Designing a minibinder for a SUKH superfamily protein

This site on a SUKH superfamily protein from Desmospora activa mixes acidic side chains with aromatic rings, a methionine, a proline and exposed backbone. A binder has to cover the nonpolar patches while offering partners to the polar groups it takes out of water.

Target sequence: MQWENGEKLDDHLIREMERYFGFRLPLDFVNVVKQYDGGRPVQYFFDYDRRKRVMFGELLSFNPNKKFNAVSAYGSLYEDEDIELPKELVPFALDPAGNLYCFDYSQDNIRPSVVFVDHEGSEDVDYICDTFTDLVNKLYLDR

Starting binder, a helical protein of 75 residues: MKRKRRIKFILQILQYRADRVPTSNKDYLEQQVKSLERDMKRVGLPFPEFDGRNYSPEEVKEEMEDVIKQLEKLL

Co-folded model of the target and the binder:
């Protein structure tokens, strides 16, 4: 997968983010973020379950020195006291509408799944796939 | 205060995107514009429709900057 608009990110900043969330980030994700922090994939449609042509947007930044980063997005998930989301969701990307793709550690605090959170709608957590690499392998351009 | 929280979140995303090199991919830009229009309607602000037009990255960036200014007035 080619990534655009990303920046290199030092390991120590990624470890700082892991300390904040209380989880280790998946190695396949870390390998991408080290090269392409905040990047956009050049292929961005994917299908899952019965849904077709769902769009990936861009990675959130995992640089704690950026004004908007994964920590900011994490805070936005849980600011509404009426929302009953698992606290084990770590946002890692946006769709074009600003909804969140998250790593879900609620069932396994070492091997998270990938889920979608509609921040505007029902605040439902929707399962996508097992790993970051599985999601990236689903991405395509217009067919 | 859900309206102000929604405005703050939209503003953060728009600032993040407006500070970046715009994509030339038409489908991606079209979805960003539709999303922005929806968000503006939800907060009760006008947004021009890009009905039948091709979106350039520069036009989308200009609209995001205009929306940022409008949203900042509500805070």
């Amino acid at each position: 997968m080619q990534w655009e608009n990303g920046e290199k990110l030092d390991d120590h900043l990624i470890r700082e983010m892991e300390r904040y969330f209380g989880f280790r980030l998946p190695l396949d994700f870390v390998n991408v973020v080290k090269q392409y922090d905040g990047g956009r994939p050049v292929q961005y449609f994917f299908d899952y379950d019965r849904r077709k042509r769902v769009m990936f947007g861009e990675l959130l930044s995992f640089n704690p020195n950026k004004k908007f980063n994964a920590v900011s997005a994490y805070g936005s998930l849980y600011e509404d006291e009426d929302i009953e989301l698992p606290k084990e969701l770590v946002p890692f990307a946006l769709d074009p509408a600003g909804n969140l793709y998250c790593f879900d550690y609620s069932q396994d605090n070492i091997r998270p799944s990938v889920v979608f959170v509609d921040h505007e709608g029902s605040e439902d957590v929707d399962y996508i796939c097992d790993t970051f690499t599985d999601l990236v392998n689903k991405l395509y351009l217009d067919r | 205060m859900k309206r102000k929280r929604r405005i703050k979140f939209i503003l953060q995303i728009l600032q993040y995107r407006a500070d970046r090199v715009p994509t030339s991919n038409k489908d991606y830009l079209e979805q960003q514009v539709k999303s922005l229009e929806r968000d503006m309607k939800r907060v009760g602000l006008p947004f021009p429709e890009f009905d039948g037009r091709n979106y350039s990255p520069e036009e989308v960036k200009e609209e995001m900057e205009d929306v940022i200014k409008q949203l900042e007035k509500l805070l």

All structures and binding effects described here are computed, and none is measured. Mutations are always in the binder, and each variant is built on and compared with the parent sequence, the best design up to that point.

1. Q: Binder Arg5, in helix 1, forms a salt bridge with target Asp80. Would p.Arg5Asp bind better or worse than the parent sequence? A: Worse, by prediction. The variant cannot be placed reliably on the target. A carboxylate here probably repels Asp80 and its acidic neighbours.

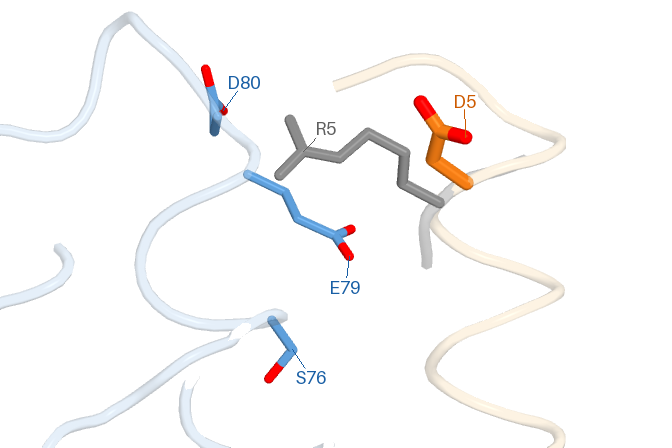
p.Arg5Asp overlaid on the parent pose near target Ser76, Glu79 and Asp80, with the old side chain gray, the new orange and target residues blue. These views use one predicted model apiece and draw its polar contacts as dashes; a bond that most other predictions lack is treated as absent in the text.

2. Q: Binder Arg5 pairs with target Asp80, the Val21 backbone hydrogen-bonds to target Asn5 and Arg40, and Gln31 rests on target Met55 and Pro96. Is p.Arg5Ile + p.Val21Met + p.Gln31Leu predicted to bind more strongly? A: No, it appears to bind more weakly. No dependable binding geometry emerges, and the loss cannot be assigned to any one mutation.

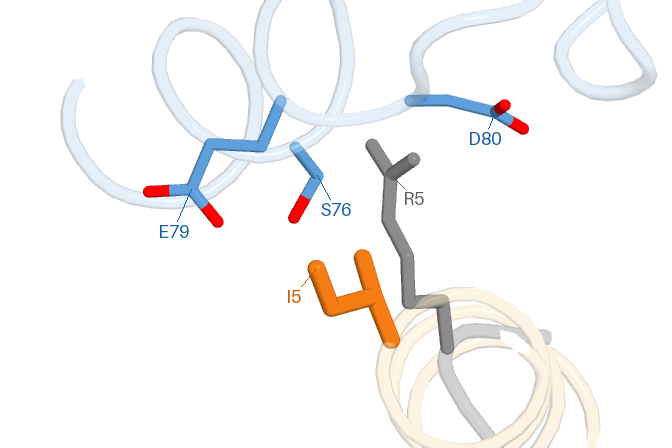
p.Arg5Ile near target Ser76, Glu79 and Asp80.

3. Q: Binder Phe9 lies against target Ser76 and His119, Gln31 meets target Met55 and Pro96, and Glu63, in helix 3, has no steady partner. Does p.Phe9Val + p.Gln31Val + p.Glu63Tyr gain or lose affinity? A: It gains predicted affinity and becomes the parent sequence. Val9 grazes target Ser76 and Leu77, Val31 keeps both contacts, and Tyr63 remains unengaged. Valine may suit the nonpolar Met55 and Pro96 better than glutamine does, but the three effects are not separated.

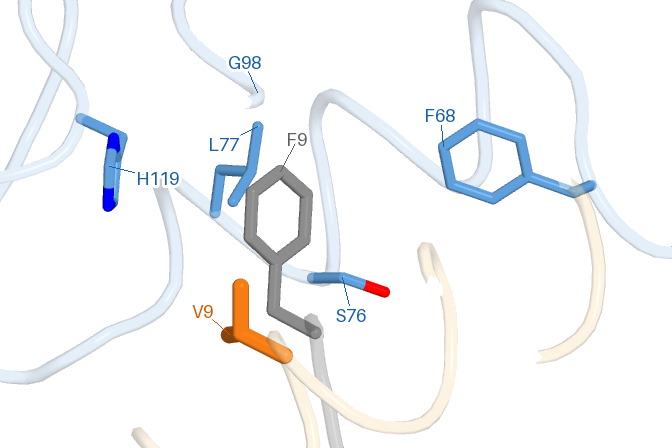
p.Phe9Val among target Phe68, Ser76, Leu77 and His119.

4. Q: Binder Lys2, in the opening loop, forms a salt bridge with target Asp82. Would p.Lys2Ser bind better or worse? A: Neither; predicted binding is about the same, so lysine stays. Ser2 makes no lasting contact, suggesting that this peripheral charge pair contributes little.

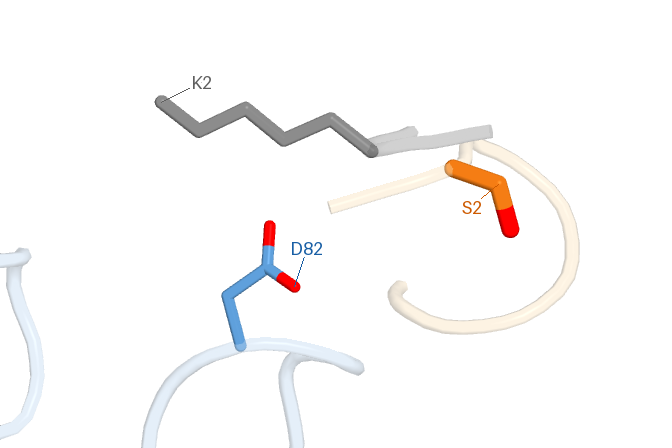
p.Lys2Ser beside target Asp82.

5. Q: Binder Tyr28, in helix 2, touches target Arg40, Tyr44, Met55, Gly57 and Pro96 and hydrogen-bonds to the Gly57 backbone. Is p.Tyr28Glu predicted to bind more strongly? A: No, it appears comparable and is not kept. Glu28 still touches Pro96 and forms a salt bridge with Arg40, which may offset both the lost ring and the nearby negative charge of target Glu58.

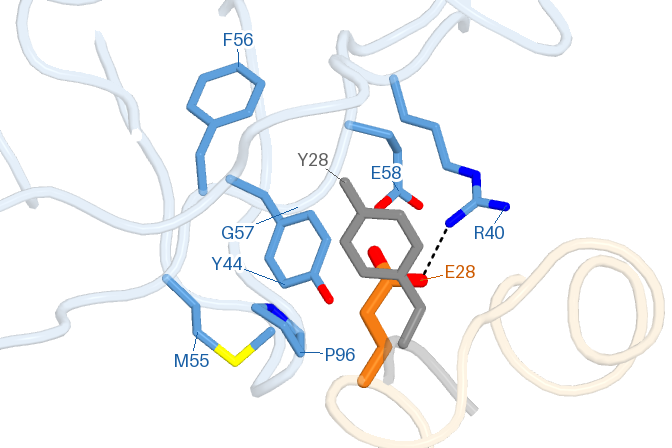
p.Tyr28Glu among target Arg40, Met55, Glu58 and Pro96.

6. Q: The backbone of binder loop residue Thr23 hydrogen-bonds to target Asn5. Explain whether p.Thr23Ser gains or loses affinity. A: Neither; computed affinity is conserved, and the parent stands. The Ser23 backbone bonds to target Arg40 instead. Such main-chain contacts presumably have little need of threonine's methyl group.

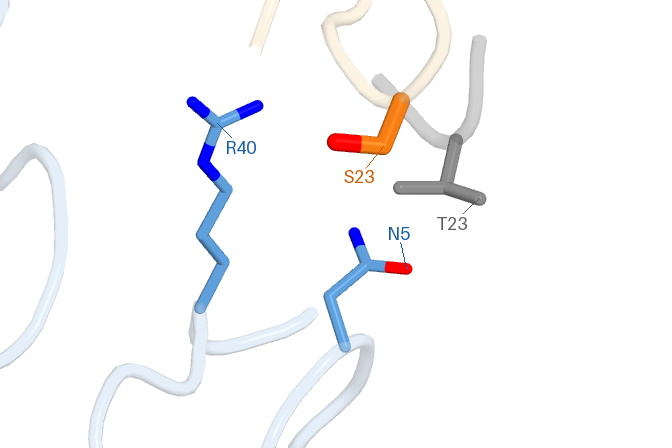
p.Thr23Ser near target Asn5 and Arg40.

7. Q: Binder Asp27, in helix 2, leans on target Tyr44 and hydrogen-bonds to it. Would p.Asp27Ser bind better or worse? A: It is predicted to bind worse, with no trustworthy docked structure. Serine, shorter and uncharged, may be a poorer partner for the tyrosine hydroxyl.

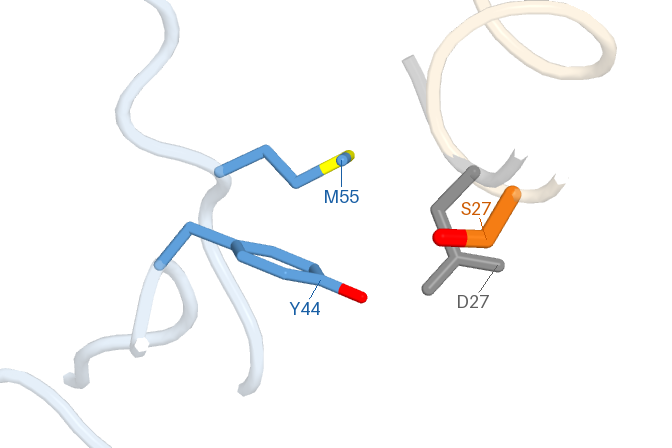
p.Asp27Ser overlaid on the parent pose near target Tyr44 and Met55.

8. Q: Binder Ile13 touches target Phe68, Asp27 bonds to target Tyr44, and Tyr28 covers the patch around target Arg40 and Gly57. Is p.Ile13Tyr + p.Asp27Ile + p.Tyr28Lys predicted to bind more strongly? A: No, it appears to bind far more weakly, and its placement is uncertain. Added bulk at 13, a lost hydrogen bond at 27 and a positive charge near Arg40 could each contribute.

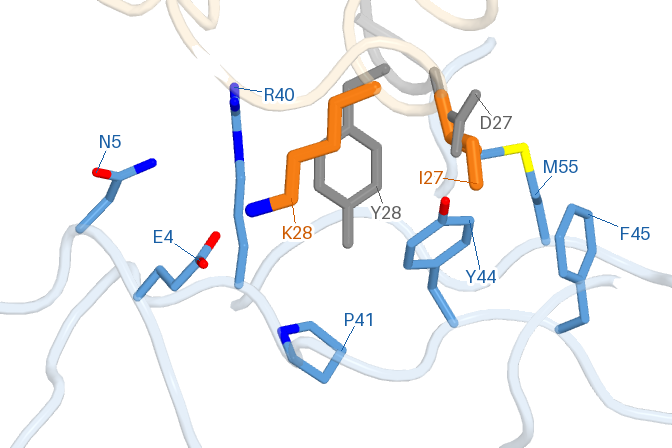
p.Asp27Ile + p.Tyr28Lys overlaid on the parent pose near target Arg40, Tyr44, Phe45 and Met55.

9. Q: Binder Tyr16, in helix 1, sits against target Phe68. Does p.Tyr16Gln gain or lose affinity? A: Neither in the model, so tyrosine remains. Gln16 still reaches Phe68 and hydrogen-bonds to target Glu58, perhaps trading aromatic contact for a polar one of similar worth.

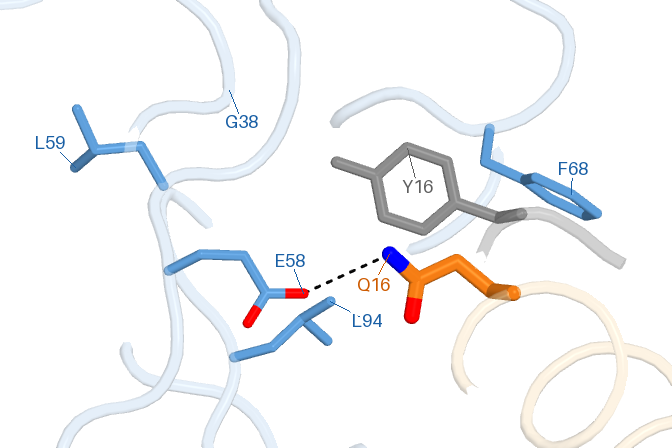
p.Tyr16Gln near target Glu58, Phe68 and Leu94.

10. Q: Along binder helix 2, Tyr28 and Ser35 hydrogen-bond to the backbones of target Gly57 and Ala97 respectively, and Arg42 pairs with target Glu120. Would p.Tyr28Phe + p.Ser35Ala + p.Arg42Gln bind better or worse? A: Neither; the prediction is about the same, and the parent is retained. Phe28 and Ala35 lose those bonds but keep most of the packing. Gln42 only brushes Glu120, while binder Arg38 takes up the salt bridge, possibly compensating.

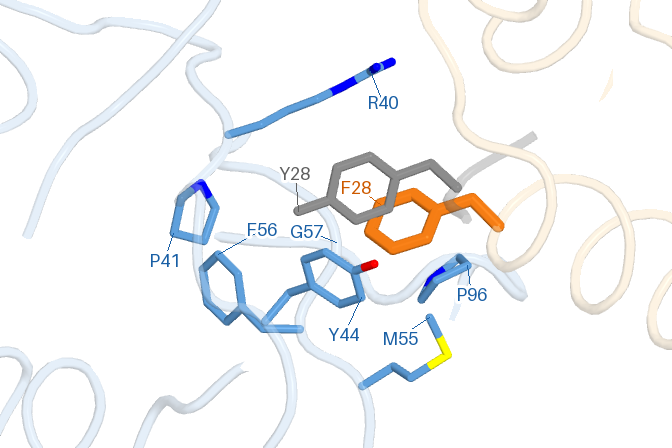
p.Tyr28Phe among target Tyr44, Met55, Gly57 and Pro96.

11. Q: Binder Arg5 now lies against target Asp80 and Glu81, forming a salt bridge with the latter. Is p.Arg5Thr predicted to bind more strongly? A: Yes, it appears to, and it becomes the parent sequence. Thr5 touches Asp80, while binder Val9 and Ile13 gain contacts with target His119 and Gly98 respectively. A small, neutral, polar residue may let helix 1 settle without the repulsion expected of aspartate.

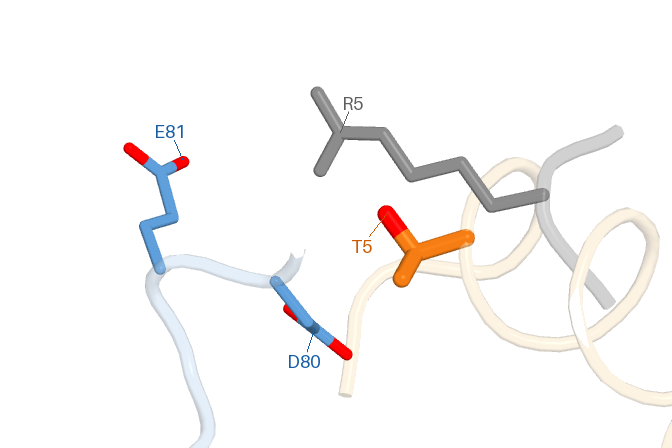
p.Arg5Thr beside target Asp80 and Glu81.

12. Q: Binder Arg38, in helix 2, only skims target Asp118, His119 and Glu120. Explain whether p.Arg38Ile gains or loses affinity. A: It loses a great deal of predicted affinity, and no reliable complex emerges. The sparse contacts do not explain this, though attraction between arginine and the acidic loop could matter without close packing.

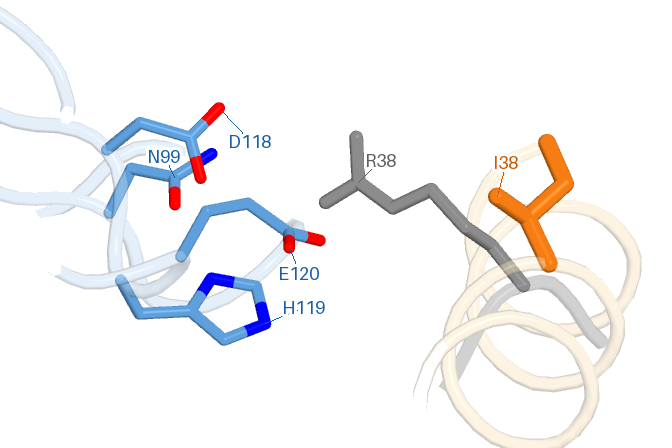
p.Arg38Ile overlaid on the parent pose near target Asp118, His119 and Glu120.

13. Q: Binder Arg17, in helix 1, forms a salt bridge with target Glu58 and hydrogen-bonds to the target backbone at Asp95 and Pro96. Would p.Arg17Pro bind better or worse? A: Worse, as modelled. Pro17 has no steady partner, and the binder shifts. Besides removing arginine's bonds, proline lacks a backbone NH and probably distorts the helix.

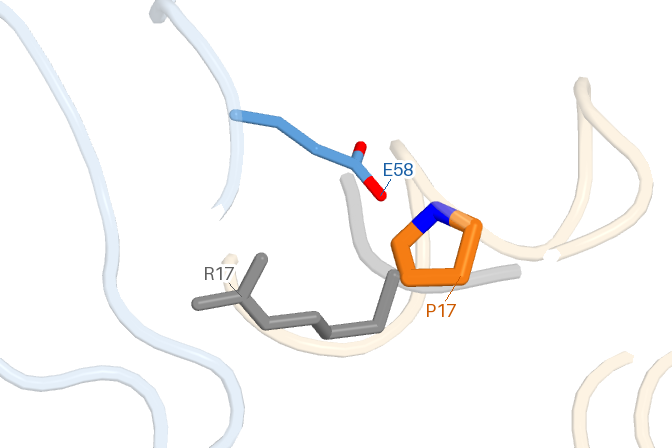
p.Arg17Pro near target Glu58, with the parent overlaid on the new pose.

14. Q: Binder Tyr28 currently spans target Arg40, Met55, Gly57 and Pro96. Is p.Tyr28Val predicted to bind more strongly? A: No, it appears much weaker and finds no convincing placement. Short, branched valine probably offers neither the coverage of an aromatic ring nor the compensating salt bridge of glutamate.

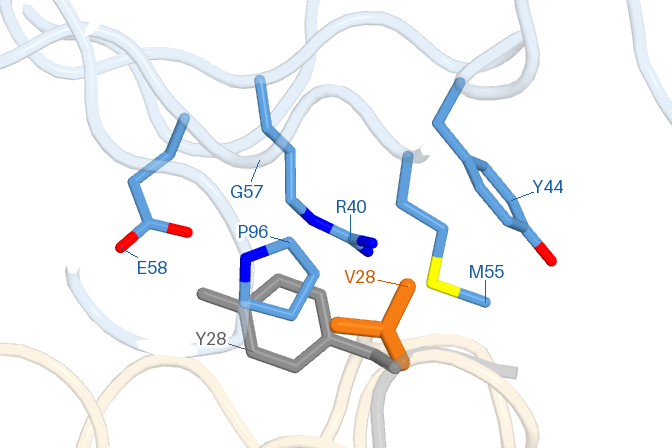
p.Tyr28Val among target Arg40, Met55, Gly57 and Pro96.

15. Q: Binder Lys2 now hydrogen-bonds through its backbone to target Asp82. Does p.Lys2Tyr gain or lose affinity? A: It loses computed affinity. Tyr2 finds no stable contact, and the binder moves, taking its Val9 and Ile13 off target His119. Since serine is tolerated in an earlier parent, the bulky ring is a likelier cause than the missing charge.

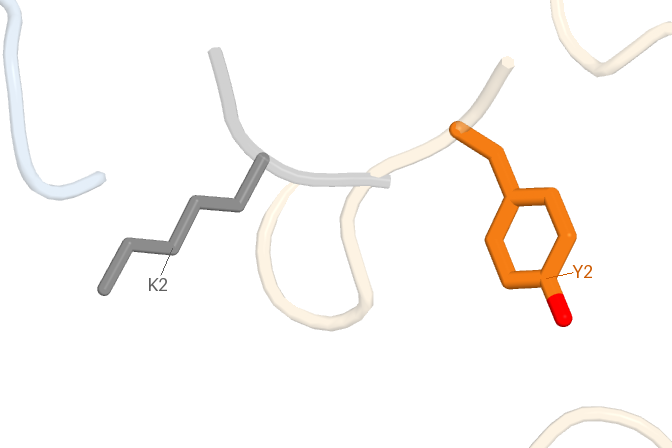
p.Lys2Tyr with the parent overlaid on the new pose and no target residue close enough to draw.

16. Q: Binder Ile13, in helix 1, rests on target Gly98 and His119. Would p.Ile13Val bind better or worse? A: Better, by prediction, and it becomes the parent sequence. Val13 keeps both contacts, binder Asp19 reaches target Phe68, and binder Gln32 bonds to the backbone of target Pro96. Removing one carbon may allow a closer fit.

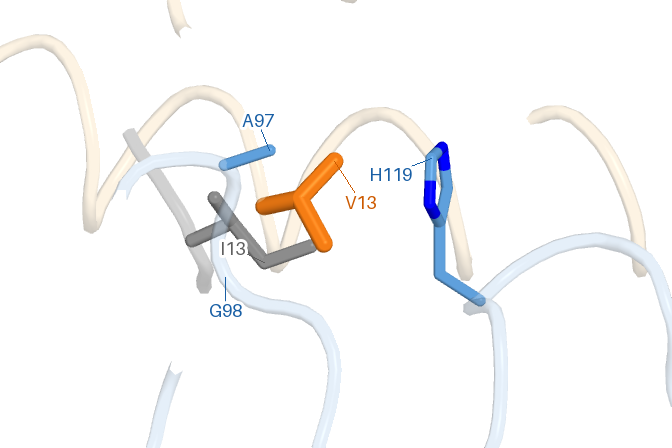
p.Ile13Val beside target Ala97, Gly98 and His119.

17. Q: Binder Val31, in helix 2, contacts target Met55 and Pro96. Is p.Val31Ala predicted to bind more strongly? A: No, it appears to bind far more weakly. Ala31 touches the same pair, but the binder shifts, and its Asp19 and Gln32 lose their new contacts. A lone methyl group probably underfills the space.

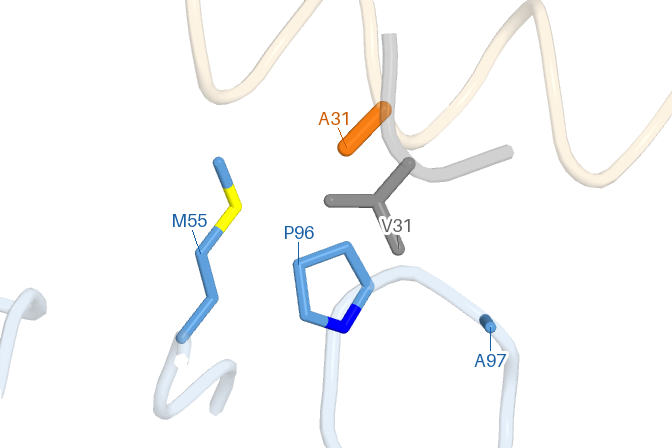
p.Val31Ala near target Met55, Pro96 and Ala97.

18. Q: Binder Arg42 lies against target Glu120 in a salt bridge. Explain whether p.Arg42Phe gains or loses affinity. A: Predicted affinity falls sharply. Phe42 makes no steady contact, and binder Arg38 pairs with Glu120 instead. That also happens in the tolerated variant containing Gln42, so the lost bridge alone seems insufficient. A nonpolar ring may suit this acidic edge poorly.

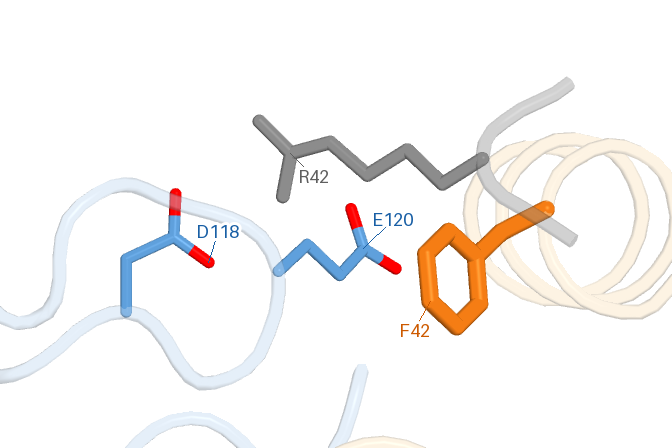
p.Arg42Phe near target Asp118 and Glu120.

19. Q: With binder Val31 still against target Met55 and Pro96, would p.Val31Met bind better or worse? A: Far worse in the prediction. Met31 additionally reaches target Asp95 and Ala97, but binder Val13 leaves target Gly98, and binder Tyr28 and Gln32 lose hydrogen bonds to the target backbone. The longer side chain may prop the surfaces apart.

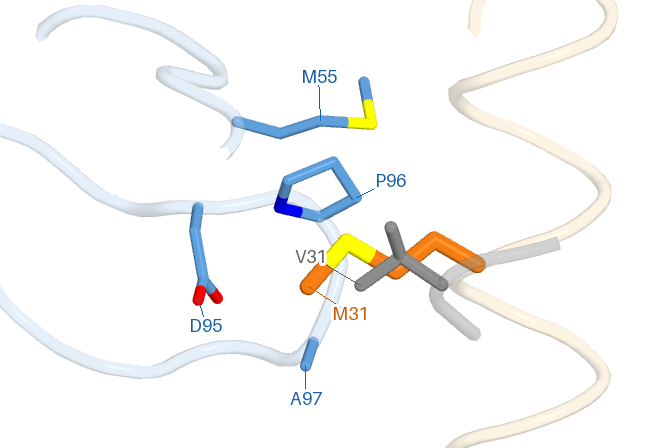
p.Val31Met among target Met55, Asp95, Pro96 and Ala97.

The best design is variant 16, which carries p.Arg5Thr + p.Phe9Val + p.Ile13Val + p.Gln31Val + p.Glu63Tyr. Its interface is modelled with confidence, and it is predicted to bind far better than the starting binder.

Final sequence: MKRKTRIKVILQVLQYRADRVPTSNKDYLEVQVKSLERDMKRVGLPFPEFDGRNYSPEEVKEYMEDVIKQLEKLL

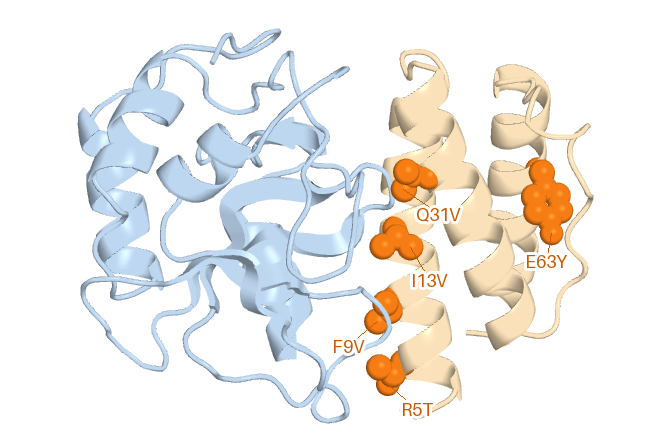
The final complex, with the target pale blue, the binder pale orange and side chains that differ from the start as orange spheres.

On binder helix 1, the predictions favor compact side chains: threonine at 5 beside target Asp80, and valine at 13 against target Gly98 and His119. Val9 fits this pattern, though it is never tested alone. Arg17, which bonds to the target backbone, is preferred to proline, while position 16 accepts tyrosine or glutamine against target Phe68.

On helix 2, they favor aspartate at 27 for target Tyr44, an aromatic ring or glutamate at 28 near target Arg40, and valine at 31 over target Met55 and Pro96, where both alanine and methionine cost heavily. Near target Glu120, they favor arginine at 38 and arginine or possibly glutamine at 42, and they weigh strongly against the nonpolar replacements tried there. They also disfavor tyrosine at 2, aspartate at 5, serine at 27 and valine at 28.